Mutating an antibody Fv against an Arsenophonus phage transcriptional regulator

The target is a phage transcriptional regulator from Arsenophonus: MKSIDKDTPQFTLPSMIPTDIAITLSGKSKALFYYAKRFDPHFPQGVLMQHNGRSRVMYPTAEICQYFKVEA

The starting Fv, numbered sequentially along each chain: VH: EVQLVESGGGLVQPGGSLRLSCAASGFSLSDYAMHWVRQAPGKGLEWVAATDNVLGITTYADSVKGRFTISADTSKNTAYLQMNSLRAEDTAVYYCARLDLTDEPALDYWGQGTLVTVSS VL: DIQMTQSPSSLSASVGDRVTITCRASQSISDYLAWYQQKPGKAPKLLIYSATTLQSGVPSRFSGSRSGTDFTLTISSLQPEDFATYYCQQGYSLLTFGQGTKVEIK

Folding the sequences together gives this model.
């Protein structure tokens, strides 16, 4: 989140976020996000985690922000 | 109409260098990754290198890492492959191909290829 | 590296035959699988991407399917222009091509 409106509740992202949230946070297209994941060895490593009885790939929020140069 | 035209192939001695060009028309390189894929005579396809013009990622196959350098000049709408320290096993037809960074994850257009022959 | 094992390496078929070609990935690659057709002296042509999606302009007799790490290209009724070499390609981590399957006239 790059800015906060005074009239908008403040949002705090979890320390680990699923891929769809990571894509949104990145400000890039889905295609470009996956291209970076596939071709850049410095791309943040996803971790398979249990979430509500399902295995989901989760990314560290801080690493996503650092990689794409965005603010949480 | 999308077109990719490779040039710069030829005969070279082992240890020599060549620079391949891939001139693009009908689209801007700014939205695509450019890939080089080679094919030795009578053999299959081997991915060589890629570069993109959004994040600036360059990536190489292990077989060429340290010897080949991929680049692009968006003002000329052209990608390049600088090949140094060439070996006999680098003999191949070299294709350039594009990958859409906005939608499609595949090499949807390819050039006609340019032949590089490395003979001892 | 992710290895793509393509089979068969070649096959002979007649016009009108149903042809199937398989690729197996050495690990999960999700749906990041493409199929290409290459005729002698020509560049490869994209047929299918994302494992099952037909590229624009490709005849509907071509189809792709996935079961786990096994991927299949099917030509439902082989035509004279389909005699070519076919390659699969994973795009999950870098790009890796299968060794190719040559489809020859019987």
């Amino acid at each position: 989140m790059k800015s906060i409106d005074k009239d908008t509740p403040q949002f705090t992202l979890p320390s680990m976020i699923p891929t769809d949230i990571a894509i949104t946070l990145s400000g890039k297209s889905k295609a470009l996000f996956y291209y970076a994941k596939r071709f850049d060895p410095h791309f943040p490593q996803g971790v398979l985690m249990q979430h509500n009885g399902r295995s989901r790939v989760m990314y560290p929020t801080a690493e996503i922000c650092q990689y794409f140069k965005v603010e949480a | 109409e999308v077109q990719l035209v490779e040039s710069g192939g030829g005969l070279v001695q082992p240890g020599g260098s060549l620079r391949l060009s891939c001139a693009a028309s009908g689209f801007s390189l700014s939205d695509y990754a450019m890939h080089w894929v080679r094919q030795a005579p009578g053999k299959g396809l081997e991915w060589v290198a890629a570069t993109d013009n959004v994040l600036g990622i360059t990536t190489y196959a292990d077989s060429v890492k340290g010897r080949f350098t991929i680049s692009a000049d968006t003002s000329k709408n052209t990608a390049y492959l600088q090949m140094n320290s060439l070996r006999a096993e680098d003999t191949a037809v070299y294709y350039c191909a594009r990958l859409d960074l906005t939608d499609e994850p595949a090499l949807d257009y390819w050039g006609q290829g340019t032949l590089v022959t490395v003979s001892s | 590296d992710i290895q793509m094992t393509q089979s068969p390496s070649s096959l002979s078929a007649s016009v009108g035959d149903r042809v199937t070609i398989t690729c197996r990935a050495s690990q999960s690659i999700s749906d990041y699988l493409a199929w290409y057709q290459q005729k002698p002296g020509k560049a490869p042509k994209l047929l299918i991407y994302s494992a099952t999606t037909l590229q624009s302009g490709v005849p509907s007799r071509f189809s792709g399917s996935r079961s786990g790490t096994d991927f299949t290209l099917t030509i439902s009724s082989l035509q004279p222009e389909d005699f070519a070499t076919y390659y699969c390609q994973q795009g999950y981590s870098l790009l890796t091509f299968g060794q190719g399957t040559k489809v020859e006239i019987k």

All structures and binding outcomes here are computed predictions, and none comes from an experiment.

1. Does heavy-chain Leu101 to Tyr help or hurt? Prediction: it helps. Leucine at this CDR-H3 position rests against target Leu32 and Tyr35, and tyrosine keeps both partners. Its broader ring probably covers this hydrophobic face of the target helix more fully. The mutant becomes the best design so far.

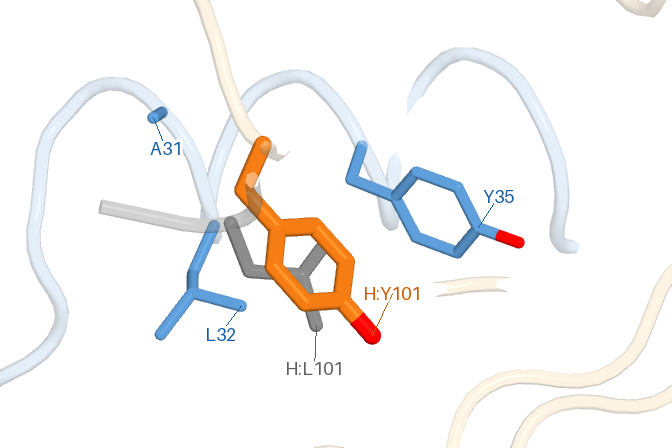
Heavy-chain Leu101 to Tyr, with the old side chain gray, the new one orange, and target Ala31, Leu32 and Tyr35 blue. Throughout, dashed lines are the polar contacts of just the one model drawn; some don't hold up in repeat predictions, and the text doesn't count them.

2. Do heavy-chain Leu55 to Tyr and Pro105 to Ile together weaken or strengthen binding? Prediction: they weaken it. Leu55 in CDR-H2 lies against target Lys28, Leu32 and Ala36, and Pro105 in CDR-H3 against target Arg38. The mutant cannot be placed reliably, so its contacts are unknown. Crowding by tyrosine or a change in loop shape could be responsible, and neither mutation is kept.

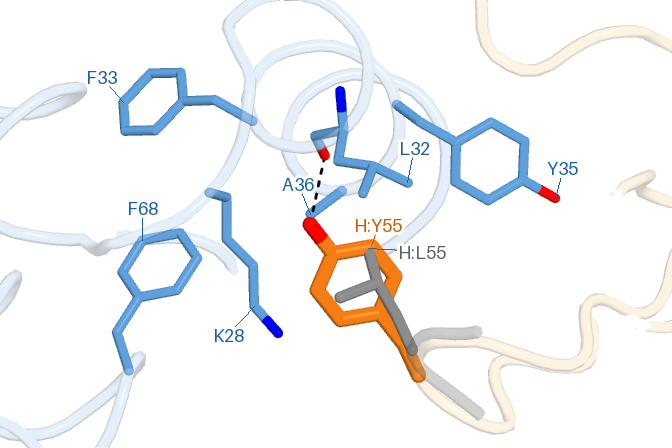
Heavy-chain Leu55 to Tyr, with target residues including Lys28, Leu32 and Ala36.

3. Where does the mutant with light-chain Tyr32 to Asp and Gly91 to Ala land relative to the best design so far? Prediction: on par. Tyr32 in CDR-L1 packs against target Arg38 and hydrogen-bonds to it, whereas aspartate forms a salt bridge. Position 91 in CDR-L3 keeps its backbone hydrogen bond to that arginine. Charge pairing may roughly repay the loss of the ring, but the pair is not carried forward.

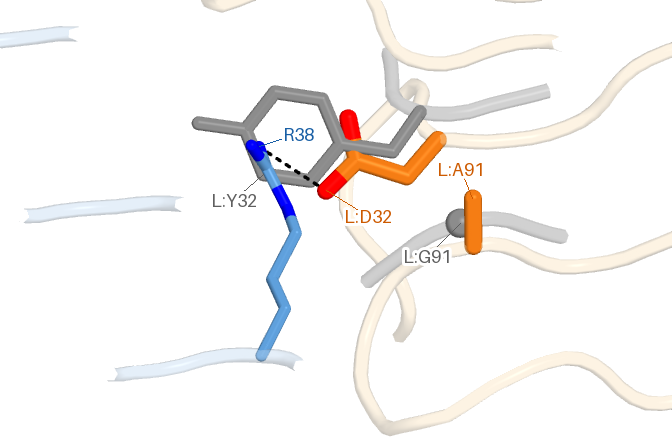
Light-chain Tyr32 to Asp and Gly91 to Ala, with target Arg38.

4. Does light-chain Tyr32 to Trp make a tighter or a looser binder? Prediction: looser. Tryptophan still covers target Arg38 and also reaches target Tyr34, but the hydrogen bond to the arginine disappears. In this setting, the added surface apparently fails to make up for it. Tyrosine stays.

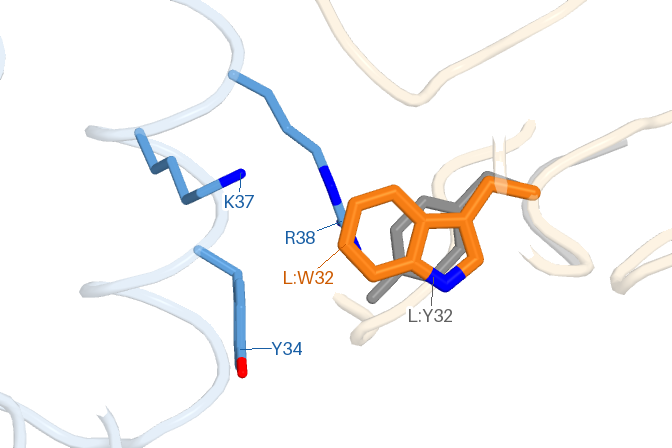
Light-chain Tyr32 to Trp, with target Tyr34, Lys37 and Arg38.

5. How does light-chain Leu94 to Gln affect recognition of the target? Prediction: recognition looks essentially the same. This CDR-L3 position still touches target Phe39 but loses its backbone-to-backbone hydrogen bond with target Arg38. Heavy-chain Ala50 now meets the phenylalanine and heavy-chain Asp103 forms a salt bridge with the arginine, perhaps in compensation. Leucine is retained.

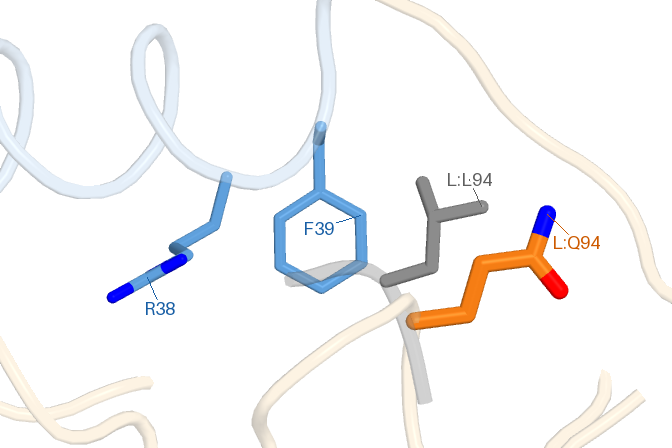
Light-chain Leu94 to Gln, with target Arg38 and Phe39.

6. Is the combination of heavy-chain Asp52 to Ser and Asp103 to Gln affinity-enhancing, affinity-reducing or affinity-neutral? Prediction: strongly affinity-enhancing. Position 52 in CDR-H2 touches target Tyr35 before and after, but that tyrosine gains a hydrogen bond from heavy-chain His35 and packing from heavy-chain Leu55. In CDR-H3, Asp103 gives up a salt bridge to target Lys30 and a backbone hydrogen bond to target Arg38, and glutamine finds no lasting partner. A small, neutral residue at 52 may let the target ring settle in, though this mutant cannot separate the two mutations. Both are carried forward.

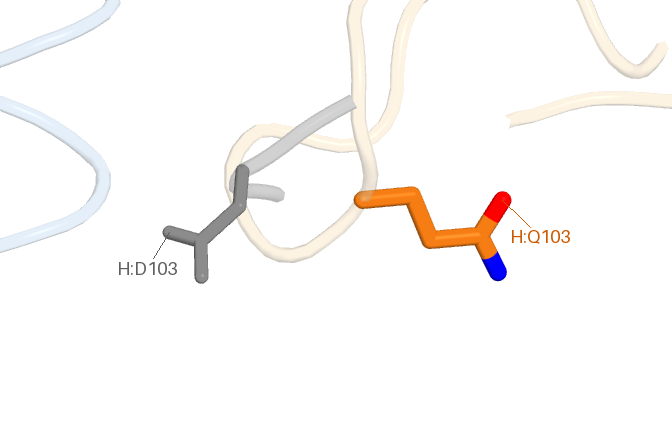
Heavy-chain Asp103 to Gln, with the old binder laid onto the new pose and no target residue near enough to draw.

7. Do light-chain Tyr32 to Trp and Gly91 to Ser help or hurt? Prediction: they hurt badly. Tryptophan again exchanges the hydrogen bond to target Arg38 for contact with target Tyr34. Position 91 only grazes the arginine, as either glycine or serine. These contacts do not explain so large a drop, and both mutations are discarded.

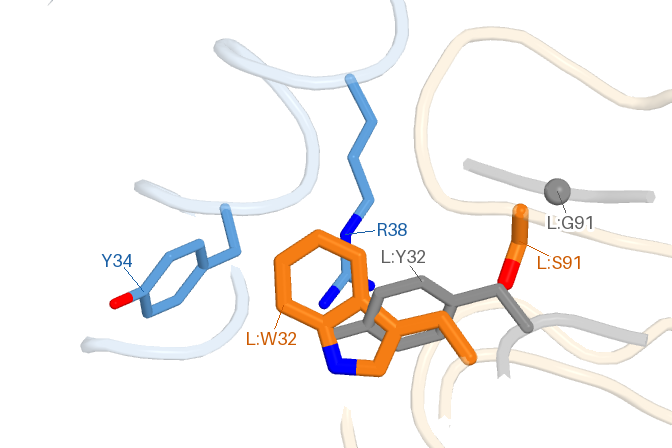
Light-chain Tyr32 to Trp and Gly91 to Ser, with target Tyr34 and Arg38.

8. Does heavy-chain Pro105 to Lys weaken or strengthen binding? Prediction: it weakens it. Proline now sits against target Phe39, while lysine also reaches target Tyr35 and Arg38, and heavy-chain Tyr101 picks up target Ala31. More contact need not be better: a positive charge among aromatic rings and beside an arginine is probably costly. Lysine is not kept.

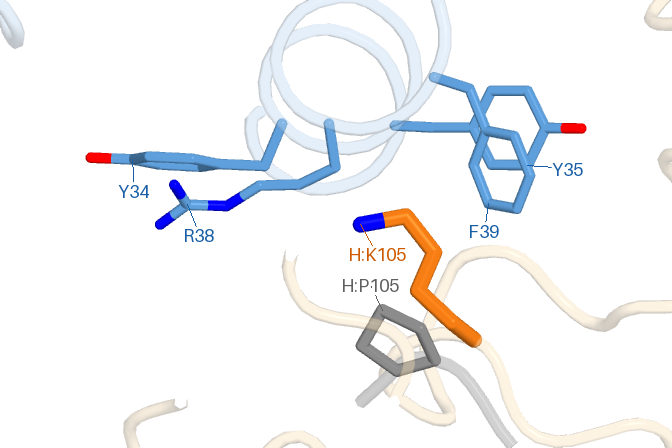
Heavy-chain Pro105 to Lys, with target Tyr34, Tyr35, Arg38 and Phe39.

9. Where does the mutant with heavy-chain Pro105 to Ser and light-chain Tyr32 to Trp land relative to the best design so far? Prediction: above it. Serine preserves the contact with target Phe39, and heavy-chain Tyr101 gains target Ala31. Tryptophan lies against target Tyr34 and Arg38, once more without tyrosine's hydrogen bond. Given tryptophan's earlier results, serine may relax CDR-H3 in a way that accommodates it, but we have no mutant with serine alone. The pair is carried forward.

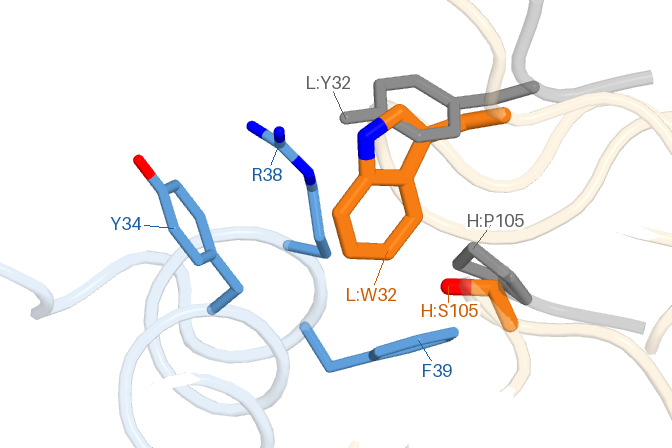
Heavy-chain Pro105 to Ser and light-chain Tyr32 to Trp, with target Tyr34, Arg38 and Phe39.

10. Is the heavy-chain Tyr101 to Trp mutant a tighter or a looser binder? Prediction: much looser. Tyrosine spans target Ala31, Leu32 and Tyr35, whereas the mutant yields no trustworthy pose. A site that prefers tyrosine to leucine may still lack room for a double ring. Tyrosine remains.

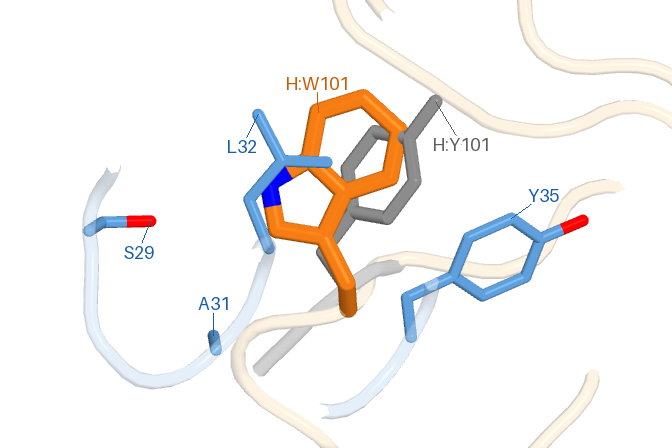
Heavy-chain Tyr101 to Trp, with target Ser29, Ala31, Leu32 and Tyr35.

11. What does heavy-chain Leu99 to Asn do to recognition of the target? Prediction: recognition suffers. This CDR-H3 leucine supports target Tyr35, which asparagine hardly reaches. Hydrogen bonds from heavy-chain His35 to target Tyr35 and from the light-chain Tyr92 backbone to target Arg38 also vanish, while target Phe39 trades heavy-chain Trp47 for heavy-chain Ala50. The nonpolar leucine seems to help seat the surrounding interface, and it stays.

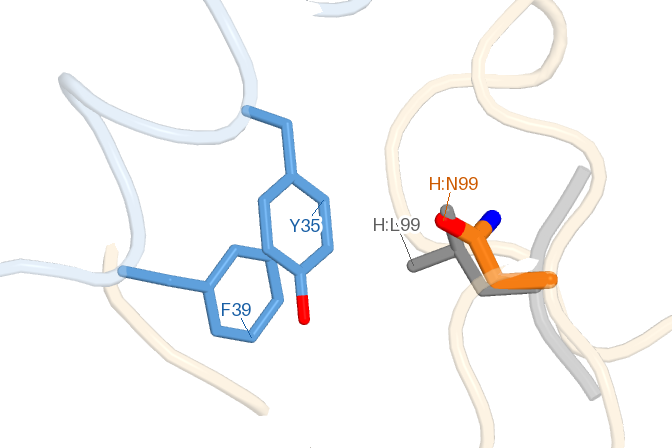
Heavy-chain Leu99 to Asn, with target Tyr35 and Phe39.

12. Is heavy-chain Thr102 to Arg affinity-enhancing, affinity-reducing or affinity-neutral? Prediction: affinity-reducing. Either residue at this CDR-H3 position merely brushes target Ala31, so the local contacts offer no explanation. Heavy-chain Ile57 does lose its hold on target Ala36, which suggests an indirect shift. Threonine is retained.

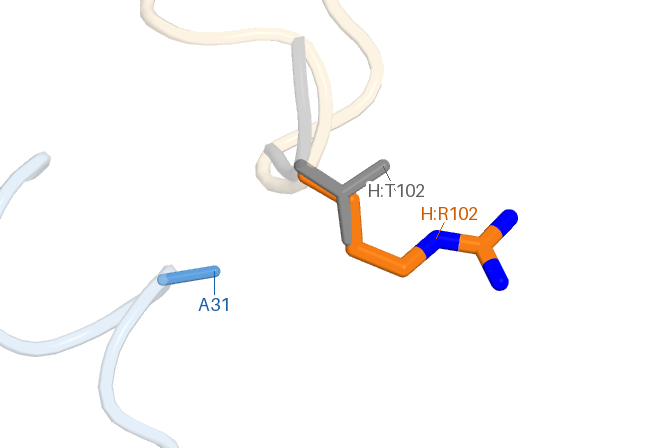
Heavy-chain Thr102 to Arg, with target Ala31.

13. Does heavy-chain Ser52 to Asp help or hurt? Prediction: it hurts greatly. Both residues touch target Tyr35, but restoring aspartate strips that ring of its hydrogen bond with heavy-chain His35 and its packing with heavy-chain Leu55. These are the very contacts gained in mutant 6, so the reversal isolates a contribution from serine. A carboxylate is probably poorly tolerated so close to the ring. Serine stays.

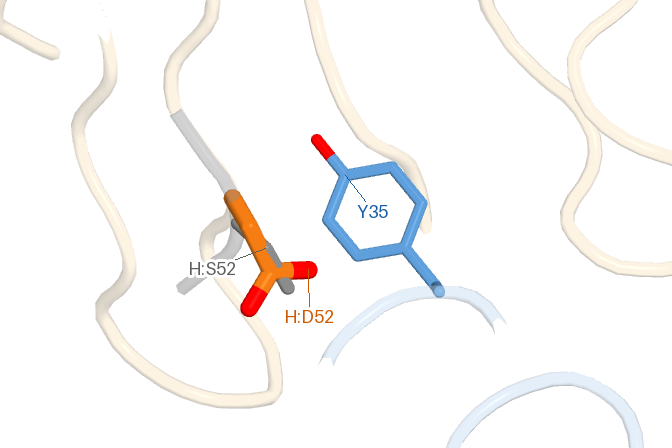
Heavy-chain Ser52 to Asp, with target Tyr35.

14. Do heavy-chain Ala33 to Phe and light-chain Leu94 to Trp weaken or strengthen binding? Prediction: they weaken it sharply. Ala33 in CDR-H1 meets target Tyr35, while Leu94 lies against target Phe39 and shares a backbone hydrogen bond with target Arg38. No dependable complex emerges for the mutant. Either large ring could overfill its site, and both are dropped.

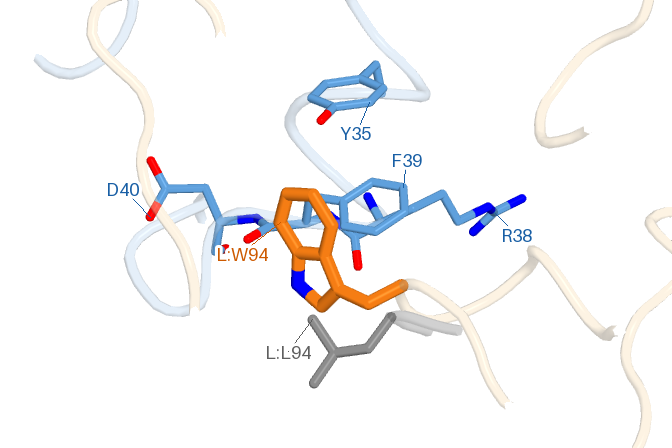
Light-chain Leu94 to Trp, with the mutant laid onto the earlier design's pose beside target Tyr35, Arg38, Phe39 and Asp40.

15. Where does the mutant with light-chain Gly91 to Ser and Leu95 to Ile land relative to the best design so far? Prediction: below it. Glycine scarcely touches target Arg38, whereas serine here hydrogen-bonds to it through both backbone and side chain. However, light-chain Tyr92 loses its own backbone hydrogen bond and packing with that arginine. Position 95, also in CDR-L3, keeps contact with target Phe39. The exchange around the arginine may be unfavorable, or isoleucine may fit less well. Neither mutation is kept.

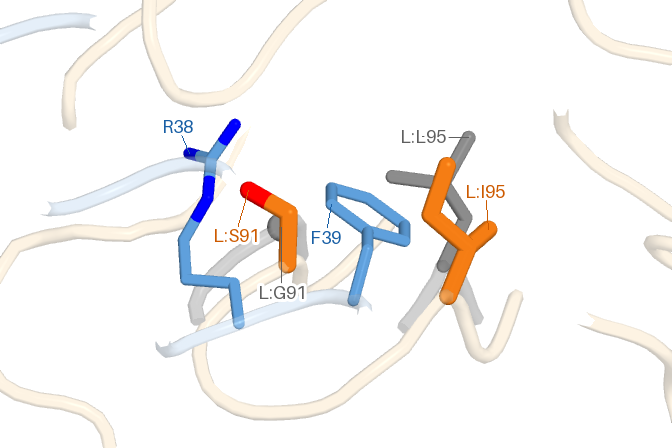
Light-chain Gly91 to Ser and Leu95 to Ile, with target Arg38 and Phe39.

16. Do heavy-chain Ile57 to Gln and light-chain Leu95 to Ile make a tighter or a looser binder? Prediction: far looser. In CDR-H2, Ile57 packs against target Ala36 and Asp40, and glutamine replaces this with a hydrogen bond to the backbone of target Phe39. Light-chain position 95 still touches that phenylalanine. The light-chain Gly91 backbone gains a hydrogen bond to target Arg38, but light-chain Tyr92 again loses its contacts there. That repeated loss points toward the shared Leu95 to Ile, although the drop cannot be assigned to either mutation alone. Both are set aside.

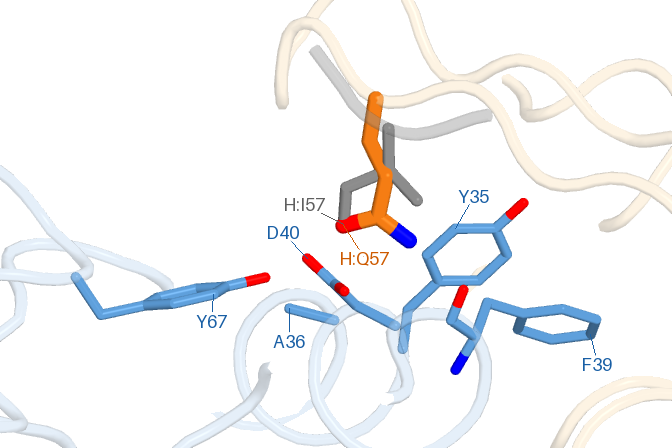
Heavy-chain Ile57 to Gln, with target residues including Ala36, Phe39 and Asp40.

17. How does heavy-chain Ser52 to Thr affect recognition of the target? Prediction: recognition suffers severely. Serine sits against target Tyr35, and with threonine the pose is too uncertain to read. Since neutral threonine and charged aspartate both fare poorly, and both are larger than serine, space may matter here as much as charge. Serine is kept.

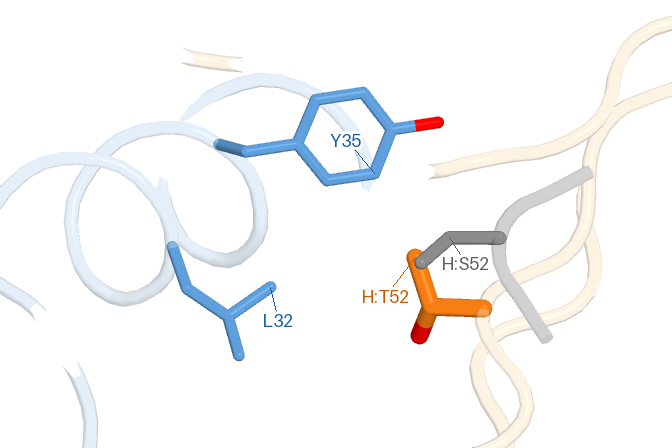
Heavy-chain Ser52 to Thr, with target Leu32 and Tyr35.

The best design overall is mutant 9, which carries heavy-chain Asp52 to Ser, Leu101 to Tyr, Asp103 to Gln and Pro105 to Ser, plus light-chain Tyr32 to Trp. It is predicted to bind far better than the starting Fv, and its interface is modelled with confidence.

Its sequence is: VH: EVQLVESGGGLVQPGGSLRLSCAASGFSLSDYAMHWVRQAPGKGLEWVAATSNVLGITTYADSVKGRFTISADTSKNTAYLQMNSLRAEDTAVYYCARLDYTQESALDYWGQGTLVTVSS VL: DIQMTQSPSSLSASVGDRVTITCRASQSISDWLAWYQQKPGKAPKLLIYSATTLQSGVPSRFSGSRSGTDFTLTISSLQPEDFATYYCQQGYSLLTFGQGTKVEIK

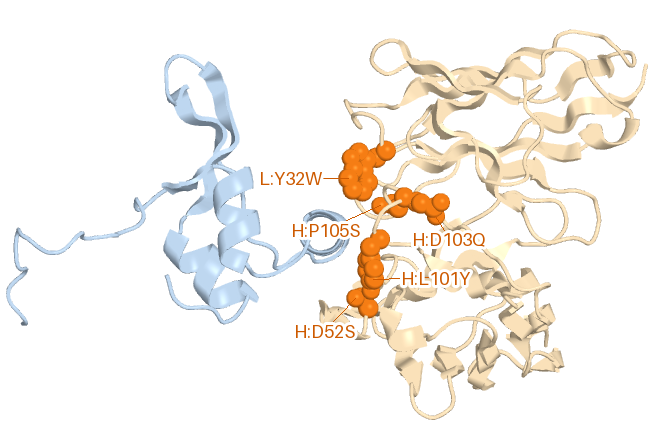
The whole final complex, with the target pale blue, the binder pale orange and the side chains that differ from the start as orange spheres.

So what does this target want from a binder? The predictions favor a close, largely uncharged fit around target Leu32, Tyr35, Arg38 and Phe39. Around target Tyr35, they favor small residues at heavy-chain Ser52 and perhaps Ala33, a hydrogen bond from heavy-chain His35, nonpolar support from heavy-chain Leu99, and a single aromatic ring at heavy-chain Tyr101. Heavy-chain Leu55 and Ile57 supply aliphatic packing nearby.

In the favored design, target Phe39 rests against light-chain Leu94 and Leu95 and heavy-chain His35, Trp47, Thr59 and Ser105. Target Arg38 is held by the backbones of light-chain Tyr92 and Leu94 and covered by light-chain Trp32, which comes out ahead only alongside heavy-chain Ser105. The predictions argue against Asp or Thr at heavy-chain 52, Asn at 99, Trp at 101, Arg at 102 and Lys at 105, and they urge caution with any new hydrogen bond that comes at the cost of existing packing.